Interviewer: A tryptophan sits among lysines and arginines at this site on the bacteriophage Gp15 protein, our target. Its sequence is: MGVLTDIPCNKVITDKSKFVINPAYDTVLEVQKLYKEDTLTEFEKIDQALKMLVRNKWNLRLLNPEEKQKLLSVITKRYVEVEKRPQIKKSPFPVLDFEKDGDYIYASFMQAYKIDLIEEQGRLPWKKFLYLFNGLPADTKIKQIMRIRQMPVPEYNGKNSKEIQEINEMKSYYALPVEGGGGQSGLDLLFHTLEGMAKR

The starting minibinder is: MTREELIRKLRKALKTLSPETVYDVVKADADILKEYGVEDIEELLEEVKFLVDYFGDDDDDDDDDDEEDRKEMLEDLLEELLKELEAQ

This is the structural model for those sequences.
Amino acid sequence: MGVLTDIPCNKVITDKSKFVINPAYDTVLEVQKLYKEDTLTEFEKIDQALKMLVRNKWNLRLLNPEEKQKLLSVITKRYVEVEKRPQIKKSPFPVLDFEKDGDYIYASFMQAYKIDLIEEQGRLPWKKFLYLFNGLPADTKIKQIMRIRQMPVPEYNGKNSKEIQEINEMKSYYALPVEGGGGQSGLDLLFHTLEGMAKR
Amino acid sequence: MTREELIRKLRKALKTLSPETVYDVVKADADILKEYGVEDIEELLEEVKFLVDYFGDDDDDDDDDDEEDRKEMLEDLLEELLKELEAQ
């Protein structure tokens, strides 16, 4: 709804208990990593994601698997999902990876906001992290790198071969792997899985 | 301490609805709880400690609602713990 007018509520009420949620940015990134792993069943992933996101995790014992799936669905819709924006789909190549670009993101938050993201682990909510990330000034390191990844290579004009070489060198230095880390995010996999389970 | 004595001790703590009282009991009897098959005792202690600290310093206008939620979560926790002890 309205970002500035919504009152944050960290509690999710079920028939069996109330659950206190901590959707810290680093926790959500770990859930993303969890959903990229192929070694766990869907229910094992649900259990682990809930243990990461819920503060009073002992009380998860009160829930059966279907109730756990519903709880995780509510948590992700409330605290993780954001409205999709058109600019995300314009690049044919990976532009950003929160895991691989972590050092650049850390430096950018320190430069722009004086926020030490390591000290904010466990505290800064995922959605606030995203709002701050999207608002980073253009002169921050991560935004400069994203721009390098997206910028077109100029056409050769007879005199600009050195400039073209320098641009290609920068693009190569900052390139993200296409298959290994820049494609479908673990959060997209999580959302897709939960949507499939909800049809049942 | 016998299983029945532990159950009685936990039921007495439950009637207080005091996270501090429950924490003291669970911490003091953690090894016995493990012996009787309670898994993840460290998570249990963390959750009770969370309930001790979560609302202790809060100056929020929602103190009554937060206190009732804290009591409900503590009650849910202890009822499940007692259920597991009684089921063996």

How do they meet?

Designer: The binder's third and fourth helices and a loop gather around the target's Trp58, while acidic side chains pair with nearby positive charges. Every structure and outcome here is computed, not measured. Each trial edits the template, the best binder so far.

Interviewer: What happens with Leu44Val and Asp66Ala?

Designer: Leu44 rests on the target's Trp58, and Asp66 forms a salt bridge with its Lys11. The pair is predicted to be harmful and is dropped. Valine still reaches Trp58, but alanine cannot make the bridge. The lost charge or the smaller hydrophobic side chain could be responsible.

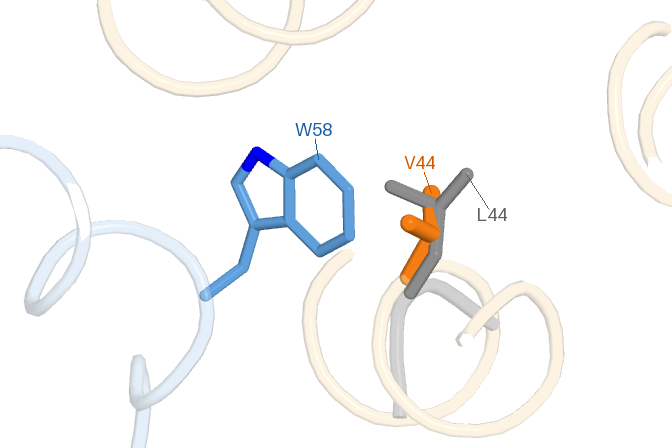
Leu44Val beside target Trp58, with the old side chain overlaid in gray, the new one in orange and the target in blue. In every panel, a dashed line is a polar contact in that particular model; only those that persist from model to model count as bonds in the text.

Interviewer: And Asp40Gly with Asp76Leu?

Designer: Asp40 pairs with the target's Arg61, and Asp76 hydrogen-bonds to its Ser17. This variant is predicted to bind worse, so the template stays. No reliable pose emerges, though neither replacement has a side chain capable of those polar contacts.

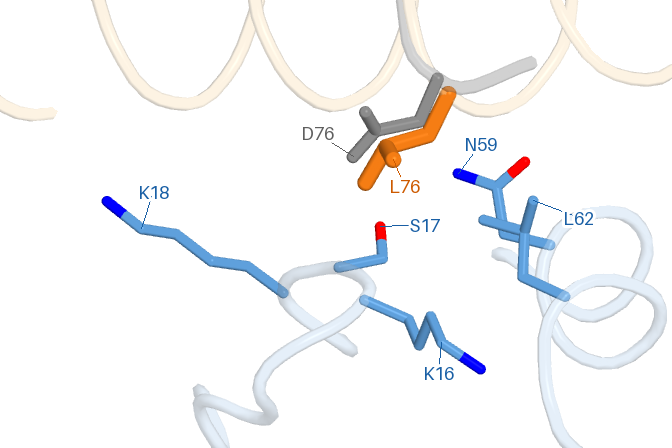
Asp76Leu laid onto the template's pose, near target Lys16, Ser17, Lys18, Asn59 and Leu62.

Interviewer: What about Glu46Asp and Glu80Ile?

Designer: Glu46, in the third helix, has no steady partner. Glu80, in the fourth, lies against the target's Leu62. The predicted effect is positive, and both edits enter the template. Ile80 nestles against the target's Trp58, Asn59, Arg61 and Leu62, while Asp46 remains unpaired. A hydrophobic side chain probably suits that patch better, although the edits are not tested separately.

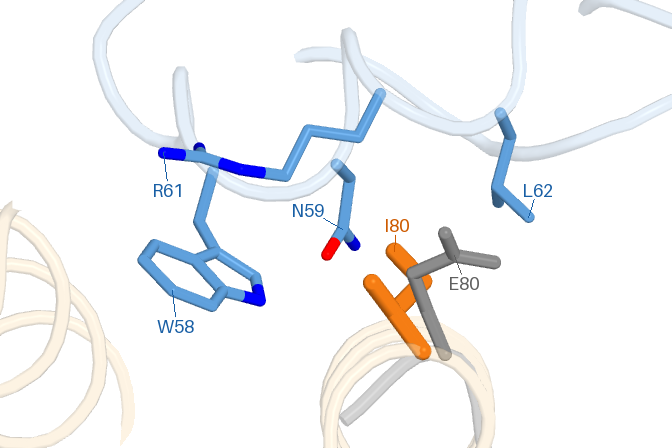
Glu80Ile with target Trp58, Asn59, Arg61 and Leu62.

Interviewer: How do Asp69Asn and Leu77Phe fare?

Designer: Asp69 bridges the target's Lys11 and Lys18, and Leu77 touches its Trp58. We expect a weaker binder and keep neither edit. Phenylalanine still meets Trp58, but Asn69 offers only a hydrogen bond to Lys18, and binder Asp40 and Asp66 lose their salt bridges too. Weakened charge pairing is a plausible cause.

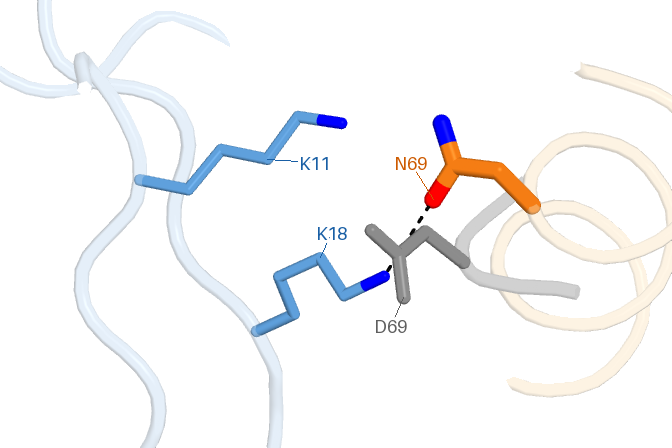
Asp69Asn with target Lys11 and Lys18.

Interviewer: What of Asp57Ser and Asp66Glu?

Designer: The binder's Asp57, in a loop, hydrogen-bonds to the backbone of the target's Asn10, and Asp66 pairs with its Lys11. The predicted effect is negative, leaving the template unchanged. Neither replacement finds a steady partner. Glutamate keeps the charge, so side-chain length may matter at 66.

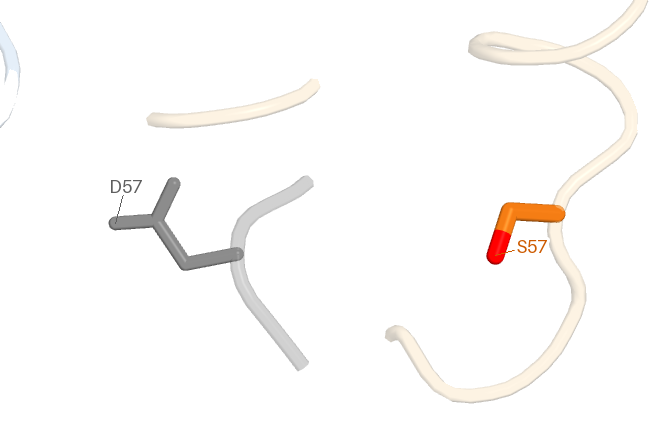
Asp57Ser with the old binder overlaid and no target residue close enough to draw.

Interviewer: Suppose we take Asp40Asn and Glu43Tyr?

Designer: Both original residues pair with the target's Arg61, and Glu43 also leans on its Lys57. The variant is predicted to bind worse and is set aside. Tyr43 keeps the Lys57 contact, while Asn40 only grazes Trp58 and Arg61. Removing both negative charges beside an arginine is the likely cost.

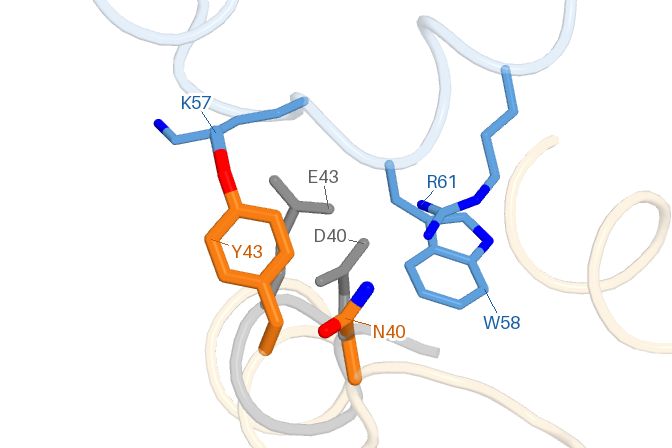
Glu43Tyr and Asp40Asn with target Lys57, Trp58 and Arg61.

Interviewer: And Asp69Ser with Glu72Lys?

Designer: Both acids pair with the target's Lys18, and Asp69 with its Lys11 too. This is expected to be a much weaker binder, so the template holds. Ser69 manages a hydrogen bond to Lys18, and Lys72 has no lasting contact. The salt bridges are gone, and the added positive charge may repel the target's lysines.

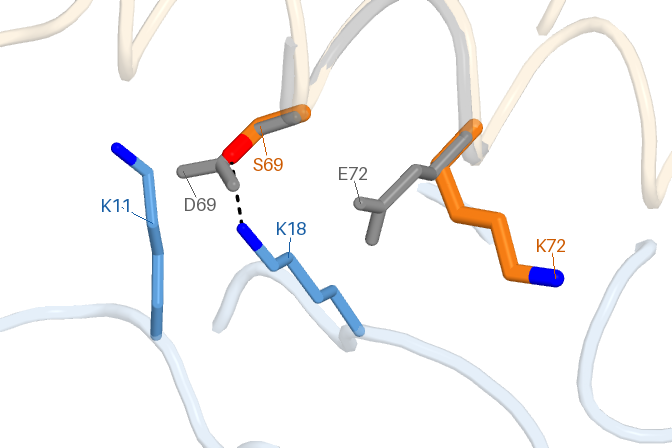
Asp69Ser and Glu72Lys with target Lys11 and Lys18.

Interviewer: What do Glu43His and Met73Leu do?

Designer: Glu43 meets the target's Lys57 and Arg61. Met73 lies on its Val20 and makes a backbone hydrogen bond with its Asn59. The pair is predicted to be very harmful and is discarded. With no trustworthy pose, I can only suggest that the lost charge or leucine's branched shape fits poorly.

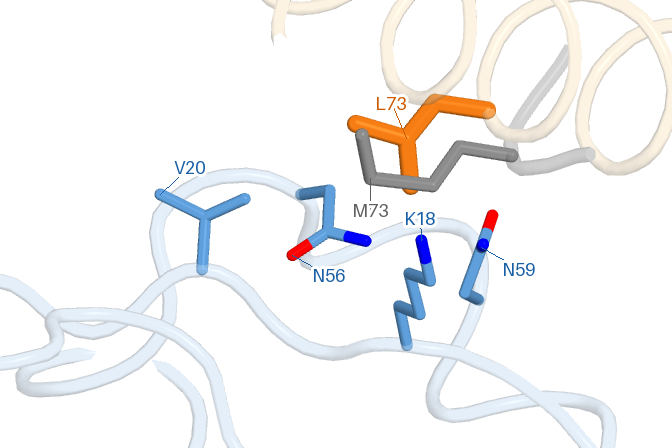
Met73Leu with target Lys18, Val20, Asn56 and Asn59.

Interviewer: How about Glu47Tyr and Glu84Lys?

Designer: Glu47 sits against the target's Asn56 and Trp58, hydrogen-bonding to the backbone of Lys57 and Trp58. Glu84 merely brushes its Trp58 and Arg61. The predicted effect is strongly negative, and neither edit stays. The pose is uncertain, but tyrosine may be too bulky against that backbone, and lysine puts a positive charge near Arg61.

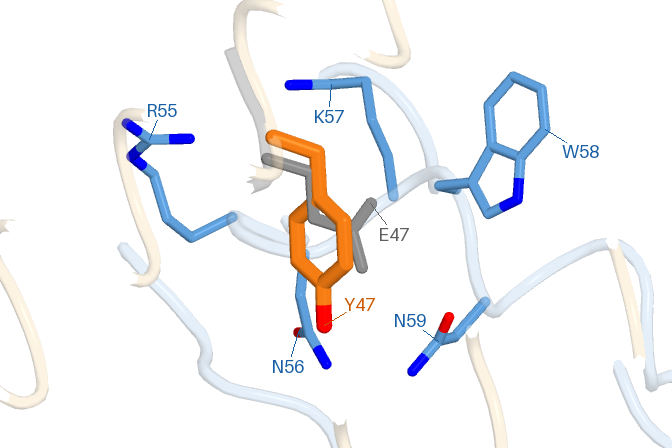
Glu47Tyr laid onto the template's pose, near target Arg55, Asn56, Lys57, Trp58 and Asn59.

Interviewer: And Glu47Thr with Tyr54Glu?

Designer: Glu47 holds that same stretch of backbone, and Tyr54 rests on the target's Val20. This variant is predicted to bind better and becomes the template. Thr47 preserves the packing and backbone hydrogen bonds, so a charge seems unnecessary there. Glu54 forms a salt bridge with the target's Arg55, and binder Glu43 gains one with its Lys51. The compact hydroxyl side chain, the new bridges or both could explain the gain.

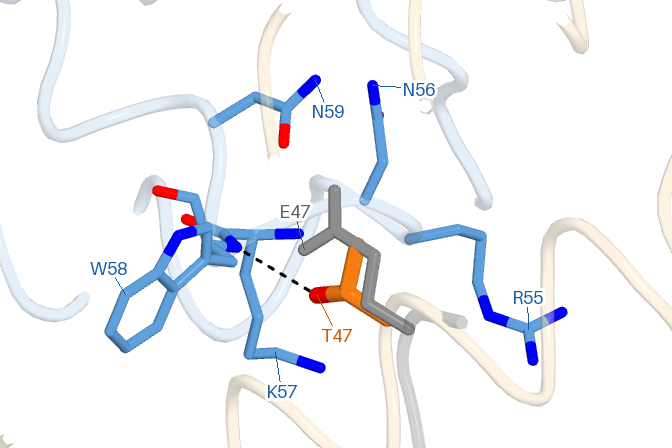
Glu47Thr with target Arg55, Asn56, Lys57, Trp58 and Asn59.

Interviewer: What comes of Leu77Ile and Glu84Gln?

Designer: Both originals touch the target's Trp58, and Glu84 now pairs with its Arg61. The edits are predicted to be harmless, but without a gain they are not kept. Ile77 reaches Trp58 and Asn59, while Gln84 loses steady contact. That bridge may be dispensable, or new contacts may offset its loss.

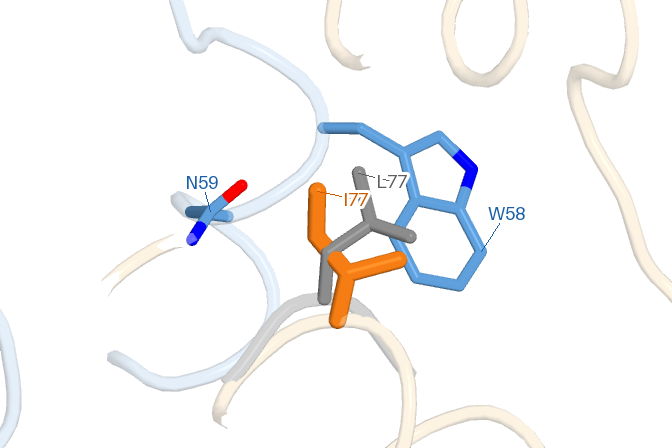
Leu77Ile with target Trp58 and Asn59.

Interviewer: And Pro19Ala with Leu51Tyr?

Designer: Pro19, in the second helix, has no steady target contact, and the binder's Leu51 just skims the target's Asn56. The predicted effect is about neutral, so the template stands. Ala19 stays unengaged, while Tyr51 hydrogen-bonds to the target's Asn56 and Asn59. Those bonds may simply replace ones made with water.

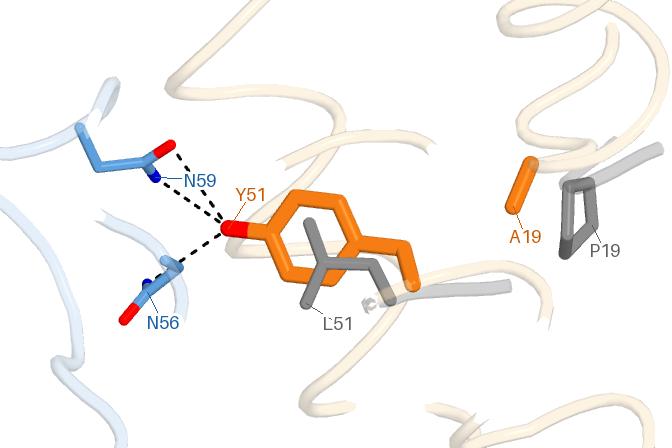
Leu51Tyr and Pro19Ala, with target Asn56 and Asn59.

Interviewer: What about Glu43Asp and Leu77Ser?

Designer: Glu43 pairs with the target's Lys51 and touches its Lys57, while Leu77 lies on its Trp58. The pair is predicted to be helpful and is carried forward. Asp43 keeps those contacts and adds Trp58. Ser77 makes a backbone hydrogen bond with Trp58 and a hydrogen bond to the target's Asn59. Binder Asp40 and Asp46 gain bridges to the target's Lys51 and Lys57 respectively, and binder Leu81 now meets Trp58. Shorter side chains may let the surfaces settle closer, though neither edit can be credited alone.

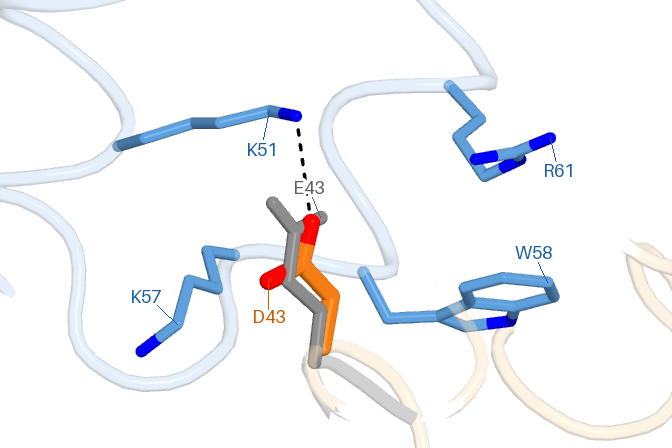
Glu43Asp with target Lys51, Lys57, Trp58 and Arg61.

Interviewer: How do Asp58Ala and Asp65Glu turn out?

Designer: Neither of these binder aspartates has a steady partner. Predicted binding hardly changes, and the template is retained. Ala58 remains unengaged and Glu65 only grazes the target's Lys11, so both positions appear peripheral.

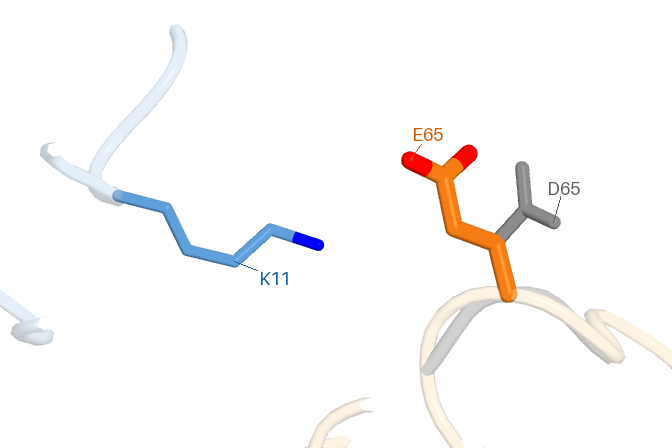
Asp65Glu with target Lys11.

Interviewer: And Ser77Gln with Leu81Arg?

Designer: Ser77 hydrogen-bonds with the target's Trp58 and Asn59, and Leu81 rests on that tryptophan. The variant is predicted to bind far worse and is dropped. It has no dependable pose. Glutamine may fit poorly at 77, while arginine swaps a hydrophobic contact for a positive charge facing an already positive site.

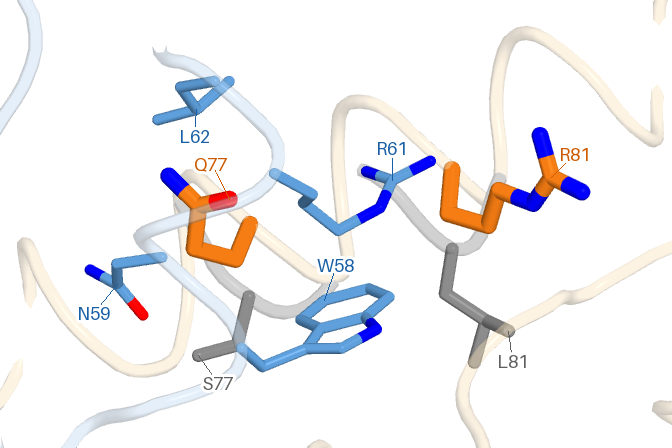
Ser77Gln and Leu81Arg with target Trp58, Asn59, Arg61 and Leu62.

Interviewer: What happens with Leu51Tyr and Asp57Ile?

Designer: In this template, neither binder residue touches the target steadily. The pair is predicted to be harmless but no improvement, so it is left out. Tyr51 lies against the target's Asn56 and hydrogen-bonds to its Asn59, while Ile57 finds no partner. Again, the tyrosine's contacts seem to add little.

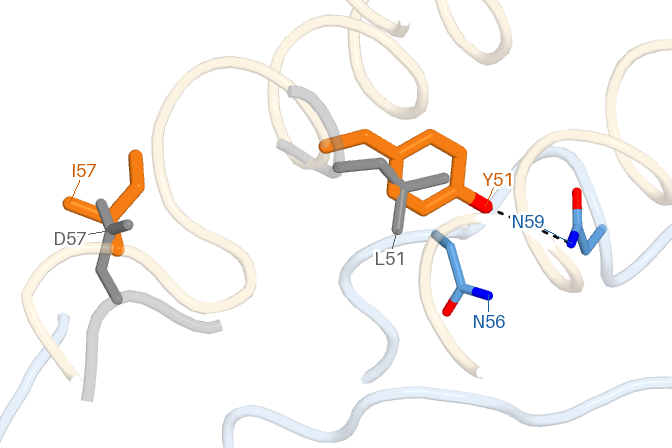
Leu51Tyr and Asp57Ile, with target Asn56 and Asn59.

Interviewer: And Ile80His with Glu84Tyr?

Designer: Ile80 covers the target's Trp58, Asn59, Arg61 and Leu62, and Glu84 pairs with that arginine. A weaker binder is expected, so the template stays. His80 retains only Arg61 and Leu62, and Tyr84 has no steady contact. Since the Glu84 bridge was lost earlier without an apparent penalty, I suspect the poorer packing at 80.

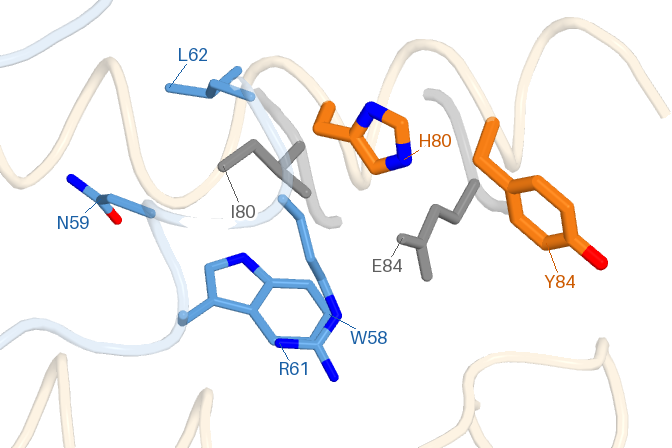
Ile80His and Glu84Tyr with target Trp58, Asn59, Arg61 and Leu62.

Interviewer: What of Asp40Glu with Leu51Tyr?

Designer: Asp40 bridges the target's Lys51 and Arg61, while the binder's Leu51 has no steady partner. The predicted effect is negligible, and neither edit is adopted. Glu40 keeps both bridges, suggesting that charge matters more than length here. Tyr51 again meets the target's Asn56 and Asn59, but binder Glu54 and Phe55 lose their contacts, which may cancel any benefit.

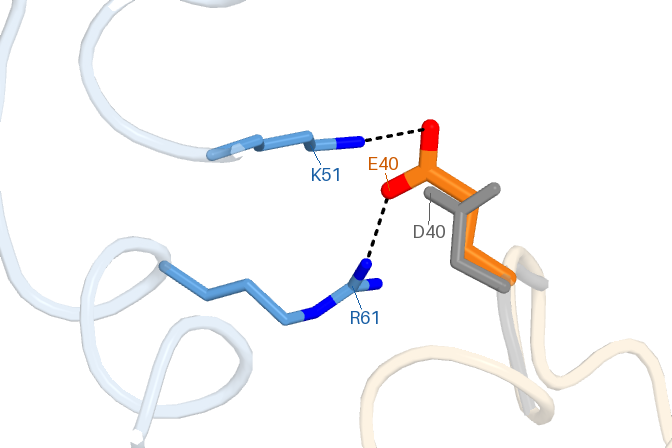
Asp40Glu with target Lys51 and Arg61.

Interviewer: Which design is best overall?

Designer: The template carrying Glu43Asp, Glu46Asp, Glu47Thr, Tyr54Glu, Leu77Ser and Glu80Ile. It is predicted to bind far better than the start, with a confidently modelled interface. Its sequence is: MTREELIRKLRKALKTLSPETVYDVVKADADILKEYGVEDIEDLLDTVKFLVDEFGDDDDDDDDDDEEDRKEMLEDSLEILLKELEAQ

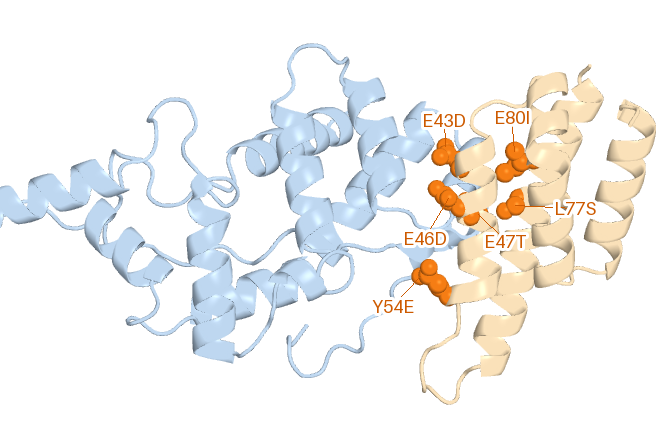
The whole final complex, with the target pale blue, the binder pale orange and the side chains that differ from the start as orange spheres.

Interviewer: So what does this target want from a binder?

Designer: The predictions favor hydrophobic side chains around the target's Trp58, supplied by binder Val38, Leu44, Ile80 and Leu81, together with small hydroxyl side chains at 47 and 77 that hydrogen-bond beside it. Binder Phe50, Phe55 and Met73 cover the target's Val20.

Around that core, they favor acids. Binder positions 40, 43 and 46 face the target's Lys51, Lys57 and Arg61, position 54 faces its Arg55, and positions 66, 69 and 72 face its Lys11 and Lys18. Either acid serves at 40, while aspartate looks preferable at 66.

Because the edits come in pairs, these single-position lessons are inferences. The predictions argue against removing those acids, adding positive charge at 72, 81 or 84, placing a bulky ring at 47, or replacing the isoleucine at 80 with a polar side chain.